# Reading a minibinder interface on an FBA_2 domain protein

We start with a 63-residue minibinder that lays one strand alongside a strand of its target and rests a helix on the neighboring hydrophobic surface. The target is an FBA_2 domain-containing protein from Caenorhabditis tropicalis, possibly just one domain of it.

Target sequence: MVVDDLVVSKVYPHPIDNKFYESIQVRNSLTFDFISFMDPESPVFSINHICFHGSKWVTKDHLLKFRGRSIAIQGADSIRTDEVIEFIDNWLNGSNTKLEFMCIISHKKPSIVFNKKEIVERFNVFPWDPKKRGARFNCIQTMGMSSLIDPLDCTQGMDIERKSDGMLATIMMEDFHFRFYIDPITTT

Starting binder: MKKVKKKEEGGFVIFSFYFEPGAVITDEDLELMLESIRTKQPTVPEIEEPTEDDPVITVREPN

The predicted pose of the binder on its target:
């Protein structure tokens, strides 16, 4: 059975059995709340746009193996600076041309989850250059109706270039928020 | 499953499947949801009005 969009809300505390998500093919977007562990190989991680909460089971492998266009994860408390560094390395050294947006929001206070200094020390990043990209991320098809993702002015971000194809990504990082925006190739 | 709502908007069909709080969604529930989507018809009669705290599964597809 195929649908365009699926929203699962308030199924707390009994998450839906994963076979439900495997029996419905979602063509465009999936938003879901409090699910049980999903394998990174699940078809859910091939959906174009996914957004989910309550995701303490999320690991770096879920980030590395995401095969869609946009992913937003709230409550991913096991994803920290080291995990996003590995994601960025993987993107720089890989051939993923489908990914457009990643957002990870941690609820793990009071400690700082994402350390910008480690990113600057590890990667060749540079400030916004208006000759290379626009000031705003064009995210019309991603989490378009998601309240978890603010449309952001990307002029304060750190840019990084993938040498294999010249693709540009913008890193927006705060203590509890990691955002990774990629200019789509289709604009060239 | 507590209630099924069907709505048509802008060339899309929208189904909302409501459950009791804390419900376990069964294989039978799954089959009823899939049948509603496949036939574009609600398959479960309304039993009671949902509340704002009720779990809901909403799907959208082309009409």
């Amino acid at each position: 059975m195929v649908v365009d969009d699926l929203v699962v809300s308030k199924v707390y505390p009994h998450p839906i059995d994963n076979k439900f998500y495997e029996s419905i093919q979602v063509r465009n977007s999936l938003t879901f709340d409090f699910i049980s562990f999903m394998d990174p190989e699940s078809p859910v991680f091939s959906i174009n746009h996914i957004c989910f909460h309550g995701s303490k089971w999320v690991t770096k492998d879920h980030l590395l193996k995401f095969r869609g266009r946009s992913i937003a994860i709230q409550g991913a408390d096991s994803i920290r600076t080291d995990e996003v560094i590995e994601f960025i390395d993987n993107w720089l050294n890989g051939s993923n041309t489908k990914l457009e947006f990643m957002c990870i929001i941690s609820h793990k206070k009071p400690s700082i989850v994402f350390n910008k200094k480690e990113i600057v020390e590890r990667f060749n990043v540079f400030p916004w250059d208006p000759k290379k990209r626009g000031a705003r991320f064009n995210c019309i098809q991603t989490m378009g109706m998601s309240s978890l993702i603010d449309p952001l002015d990307c002029t304060q971000g750190m840019d990084i270039e993938r040498k294999s194809d010249g693709m540009l990504a913008t890193i927006m990082m705060e203590d509890f928020h990691f955002r990774f925006y990629i200019d789509p190739i289709t604009t060239t | 499953m507590k209630k099924v709502k069907k709505k048509e908007e802008g060339g899309f069909v929208i189904f909302s499947f409501y459950f009791e709080p804390g419900a376990v969604i069964t294989d039978e529930d799954l089959e009823l949801m899939l049948e509603s989507i496949r036939t574009k018809q609600p398959t479960v009669p309304e039993i009671e009005e949902p509340t704002e705290d009720d779990p809901v599964i909403t799907v959208r597809e082309p009409n």

Every complex here is a computer model, and every binding outcome is a prediction drawn from those models.

In the binder's third strand, V56, T58 and R60 make backbone hydrogen bonds with the target's S9, V7, D4 and D5. R60 also forms a salt bridge with D5, while I57 lies against the target's V8 and F20. From the binder's helix, L30 and M33 cover F20, L34 meets the target's M1 and I24, and I37 also touches M1. Binder loops reach the target's K10, V11, H14 and I16.

## 1. E61D

Our first candidate, E61D, leaves predicted binding unchanged. The original glutamate only grazes the target's D4. The shorter aspartate hydrogen-bonds to that residue's backbone and forms a salt bridge with the target's R27, but it also puts negative charge near D4. Attraction and repulsion may cancel, and we keep the starting design.

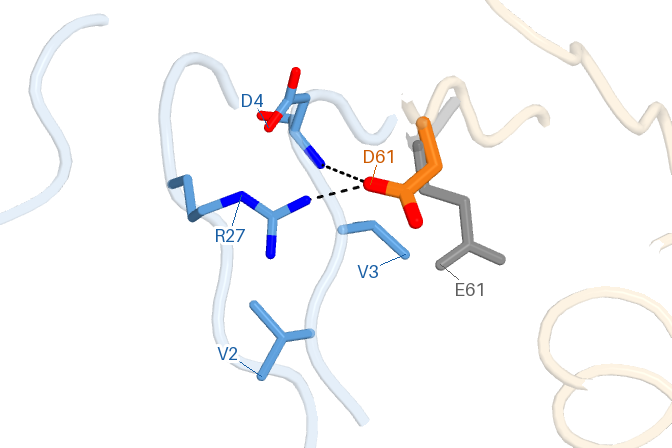
E61D near the target's D4 and R27, with the old side chain in gray, the new one in orange and target residues in blue. The close-ups each come from a single predicted structure, whose polar contacts are dashed; the text follows the consensus of the predictions, so the two can differ.

## 2. P55R+I57H+R60V

P55R+I57H+R60V ranks far worse, and the model cannot place the binder reliably. Previously, P55 rested on the target's K10 and V11, I57 on V8 and F20, and R60 paired with D5. Losing hydrophobic packing and a salt bridge together could undermine the strand, but we cannot single out one mutation.

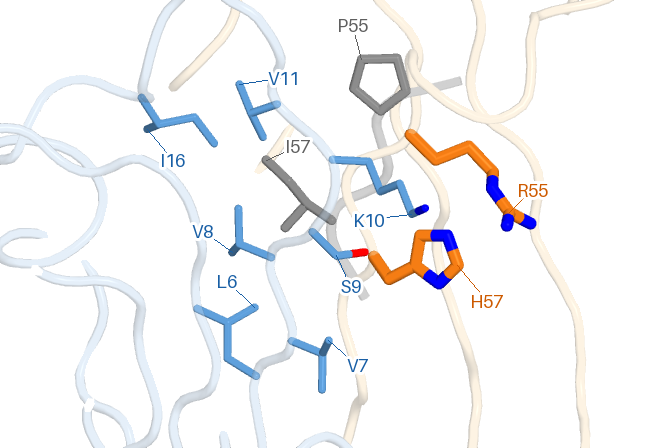
P55R and I57H beside the target's strand and loop residues L6 to V11, with I16 also drawn.

## 3. A23S+S36I+I37M

A23S+S36I+I37M is predicted to strengthen binding and becomes the best design so far. Position 23 still just brushes the target's H14, position 36 has no consistent partner, and methionine at 37 meets the target's M1 as isoleucine did. Elsewhere, the binder's I57 loses contact with the target's F20. The contacts do not explain the gain, so the credit stays with the trio.

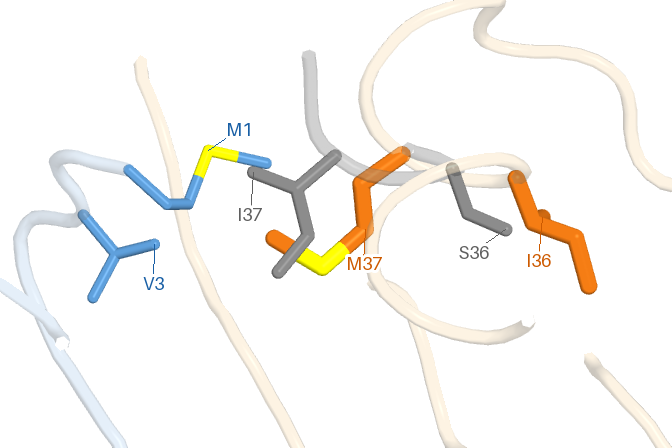
S36I and I37M, shown with the target's M1 and V3.

## 4. M33W

With M33W, predicted binding is reduced. Methionine lies against the target's F20, and tryptophan extends that contact to the target's M1 and I24. Touching more surface need not mean fitting better: the rigid ring may be too bulky for a space that suits a flexible chain. Methionine stays.

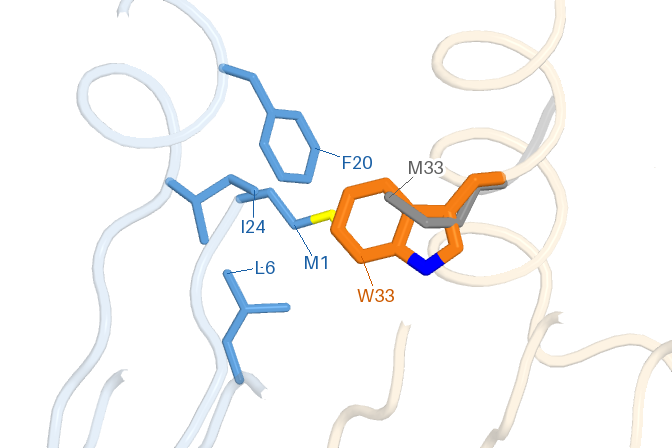
M33W among the target's M1, L6, F20 and I24.

## 5. S16T

S16T ranks about the same as the best design so far and is not kept. This position is on the binder's second strand, where neither side chain makes lasting contact with the target. The added methyl group presumably has nothing to offer the interface.

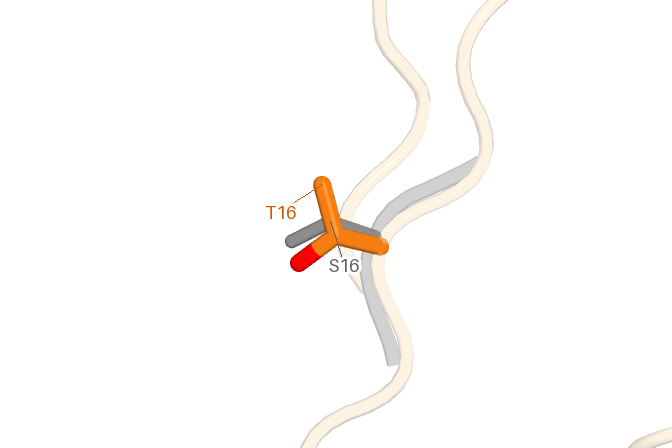
S16T, with no target residue close enough to be drawn.

## 6. G22A+I57S+R60L

The combination G22A+I57S+R60L is predicted to weaken binding sharply, and no dependable arrangement of the complex emerges. In the best design so far, G22's backbone bonds to the target's H14, I57 sits against V8 and I16, and R60 engages D5 and M143. Alanine could restrict the loop, serine offers little hydrophobic surface, and leucine cannot form a salt bridge. Any of these might contribute.

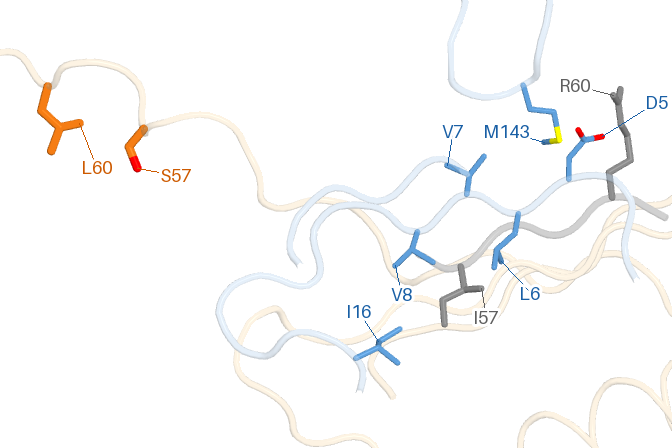
I57S and R60L, laid onto the earlier design's pose, near the target's D5, V8, I16 and M143.

## 7. L30K

L30K ranks worse, so we keep leucine. Lysine still lies against the target's F20, probably through its hydrocarbon stem, but brings a charge to a hydrophobic contact. The binder's V59 also loses its packing against the target's V3. An uncharged side chain seems to suit this part of the helix better.

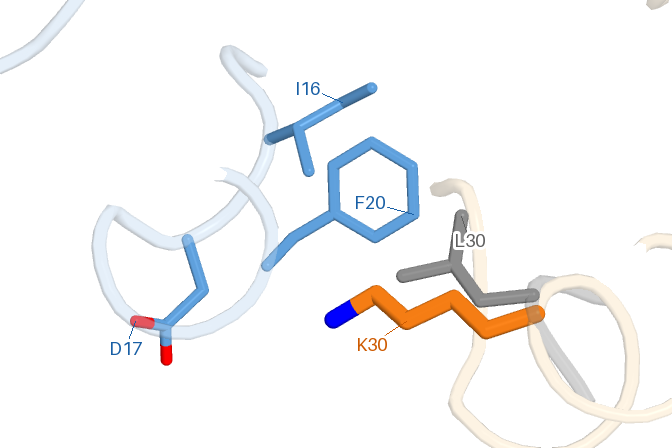
L30K beside the target's I16, D17 and F20.

## 8. E61Y

Predicted binding is improved by E61Y, which we carry forward. Glutamate only skims the target's V2 and D4, whereas tyrosine settles against the target's M1 and V3. The binder gives up some packing, of R60 on D5 and P62 on D4, though R60's salt bridge survives. The likely benefit is that an aromatic ring covers hydrophobic surface while a negative charge near D4 disappears.

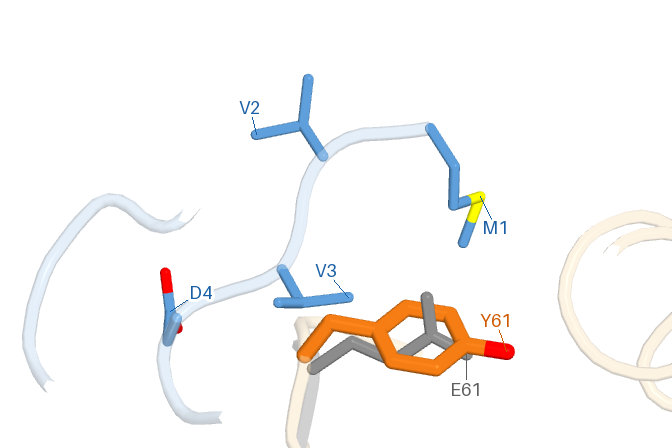
E61Y alongside the target's M1, V2, V3 and D4.

## 9. E52D+I57K+P62D

E52D+I57K+P62D ranks much worse, leaving the binder's placement uncertain. Beforehand, E52 makes a backbone hydrogen bond to the target's K10, I57 covers V8 and I16, and P62 hardly reaches D4 and R27. A charged lysine on the hydrophobic patch is a plausible cause, although this candidate does not test it alone.

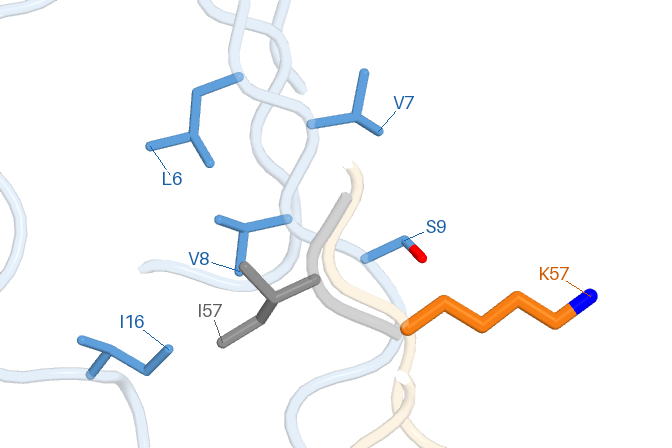
I57K near the target's L6, V7, V8, S9 and I16.

## 10. P62S

P62S makes no real difference to predicted binding, and proline stays. At the end of the binder's strand, proline makes only glancing contact with the target's D4 and R27. Serine gains a backbone hydrogen bond to D4, which may be worth little so near the chain's end, where water can compete.

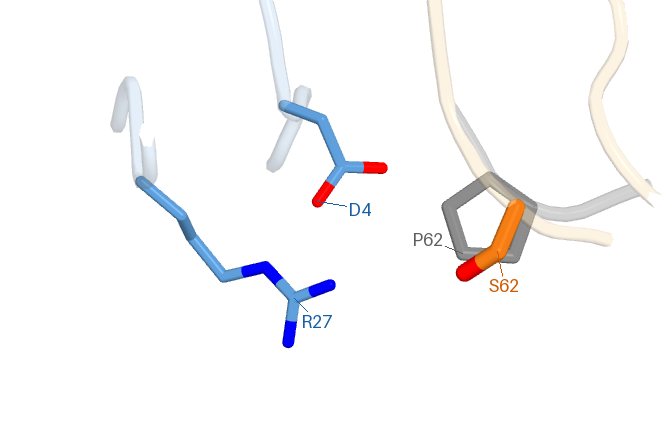
P62S with the target's D4 and R27.

## 11. M37L+R60Q+Y61H

For M37L+R60Q+Y61H, predicted binding is greatly reduced. Leucine preserves the contact with the target's M1. Glutamine keeps the strand's backbone bonds, but exchanges the salt bridge to the target's D5 for a neutral hydrogen bond and packing. Histidine only brushes the target's V3 and D4, giving up tyrosine's hold on M1 and V3.

The binder's P62 regains packing against D4, evidently without making up the difference. The lost salt bridge and lost ring contact are both reasonable suspects.

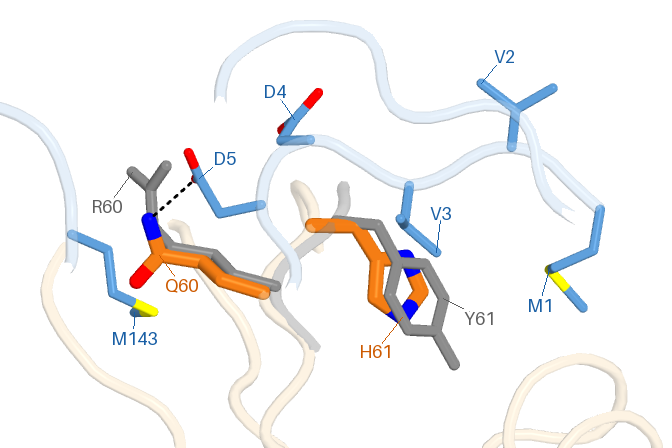
R60Q and Y61H beside the target's M1 to D5 and M143.

## 12. P62E

P62E ranks level with the best design so far and is set aside. Where proline scarcely touches the target, glutamate makes a backbone hydrogen bond to D4 and a salt bridge with R27. It also brings its charge close to D4. As with aspartate at binder position 61, the acidic neighbor may offset the reward for reaching R27.

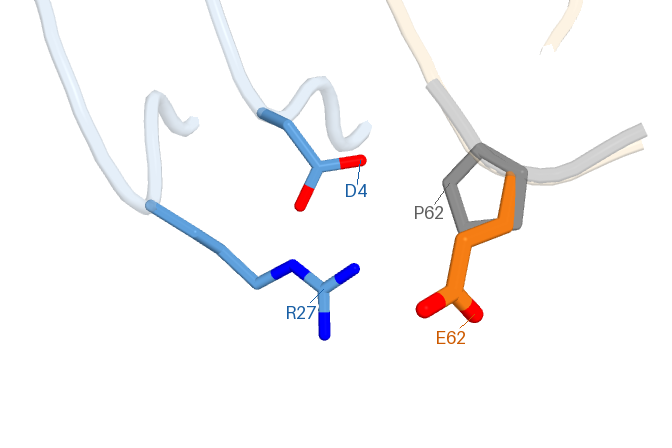
P62E near the target's D4 and R27.

## 13. I57V

After I57V, predicted binding is essentially unchanged, and we retain isoleucine. Valine keeps the contact with the target's V8 and meets F20 in place of I16. Both side chains are hydrophobic, branched and well suited to strands, which probably explains why they are interchangeable here.

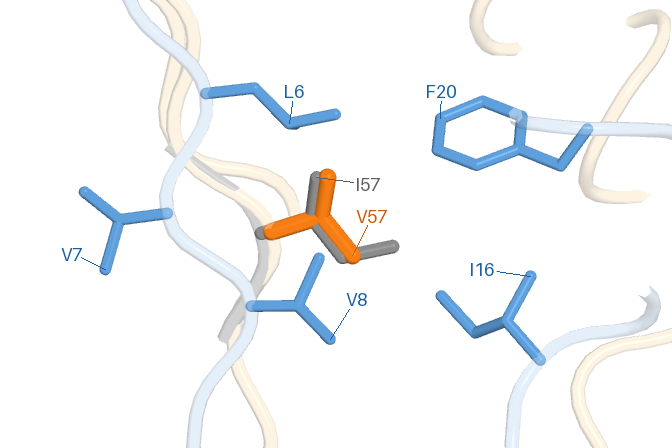
I57V with the target's V8, I16 and F20.

## 14. D53Q

D53Q ranks neither better nor worse and is not adopted. Both residues in this binder loop make only light contact with the target's K10. The neighboring E52 loses its backbone hydrogen bond to K10, suggesting that neither this bond nor the charge at 53 matters much.

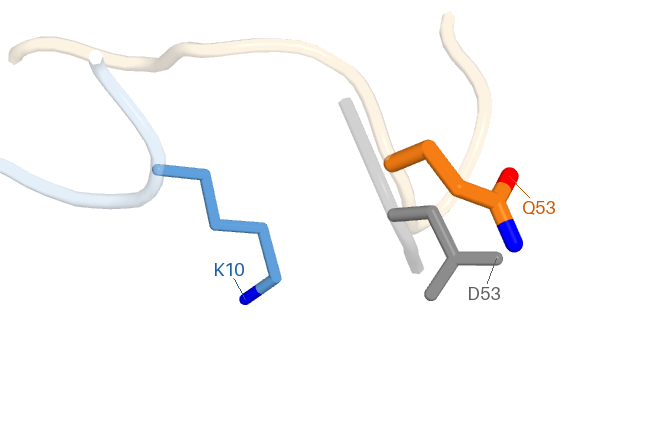
D53Q beside the target's K10.

## 15. M37V+E52I+D53Q

M37V+E52I+D53Q leaves predicted binding about where it was, so the best design so far stands. Valine still meets the target's M1, and glutamine still grazes K10. Isoleucine retains the hydrogen bond to K10, as we might expect of a bond made through the backbone. The binder's Y61 loses contact with the target's M1 but keeps V3, which may be enough.

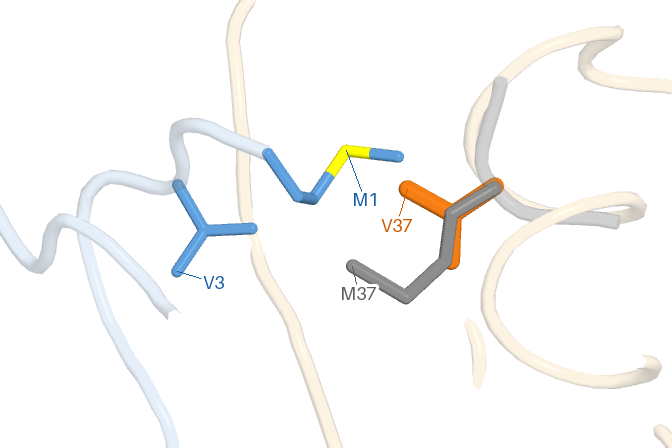
M37V with the target's M1 and V3.

## 16. V24H+V59D+R60K

V24H+V59D+R60K is predicted to weaken binding severely, and the model finds no convincing way to seat the binder. Before these mutations, V24 rests on the target's H14, V59 on V3, and R60 pairs with D5. Aspartate would put charge on a hydrophobic contact near the target's acidic D4 and D5. Lysine keeps arginine's charge but changes its reach and bonding geometry. We cannot separate these effects from the histidine's.

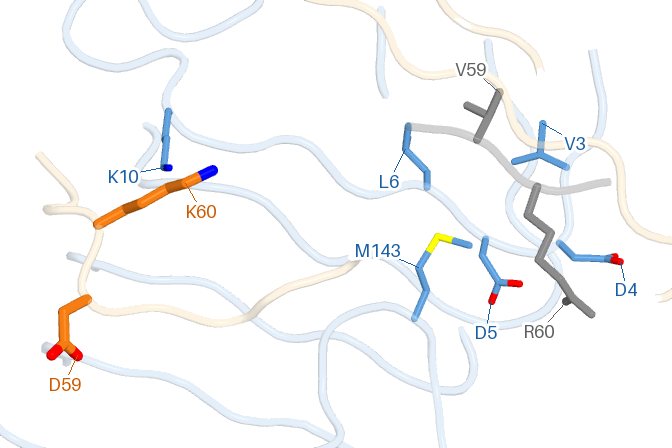
V59D and R60K, laid onto the earlier design's pose, near the target's V3, D4, D5 and M143.

## What this target wants from a binder

The best design overall comes from candidate 8 and carries A23S+S36I+I37M+E61Y. It ranks far better than the start, and its interface is modeled with confidence.

Final binder: MKKVKKKEEGGFVIFSFYFEPGSVITDEDLELMLEIMRTKQPTVPEIEEPTEDDPVITVRYPN

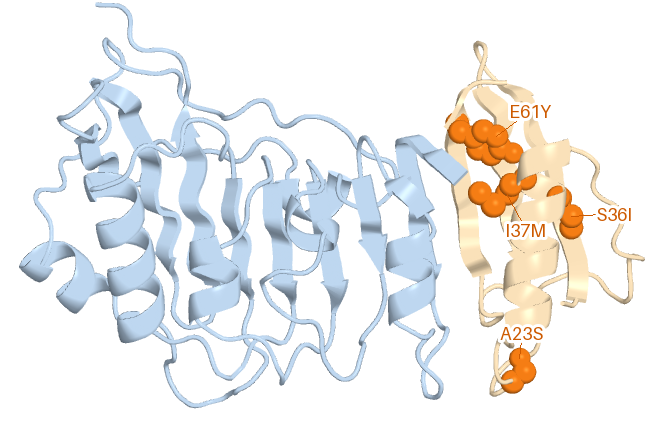
The final complex, with the target in pale blue, the binder in pale orange and side chains that differ from the start as orange spheres.

The predictions favor a binder strand paired with the target's D4 to S9 through positions 56, 58 and 60. Along it, they favor isoleucine or valine at 57 against the target's V8, and tyrosine at 61 against V3 and M1. Valine at 59 and arginine at 60 look worth preserving for their contacts with the target's V3 and D5. Every candidate replacing R60 ranks far worse, though each also carries other mutations.

On the binder's helix, the models favor hydrophobic side chains of moderate size, with L30 and M33 on the target's F20 and L34 on M1 and I24. Position 37 meets the target's M1 with each hydrophobic residue tried. The final model also pairs the binder's D27 with the target's K19, a salt bridge that no mutation tests.

The predictions argue against lysine at binder position 30, tryptophan at 33 and, on the evidence of combinations only, polar or charged residues at 57. Positions 16, 53 and 62 tolerate the single mutations tried, and reaching for the target's R27 with an acid beside D4 brings no predicted gain.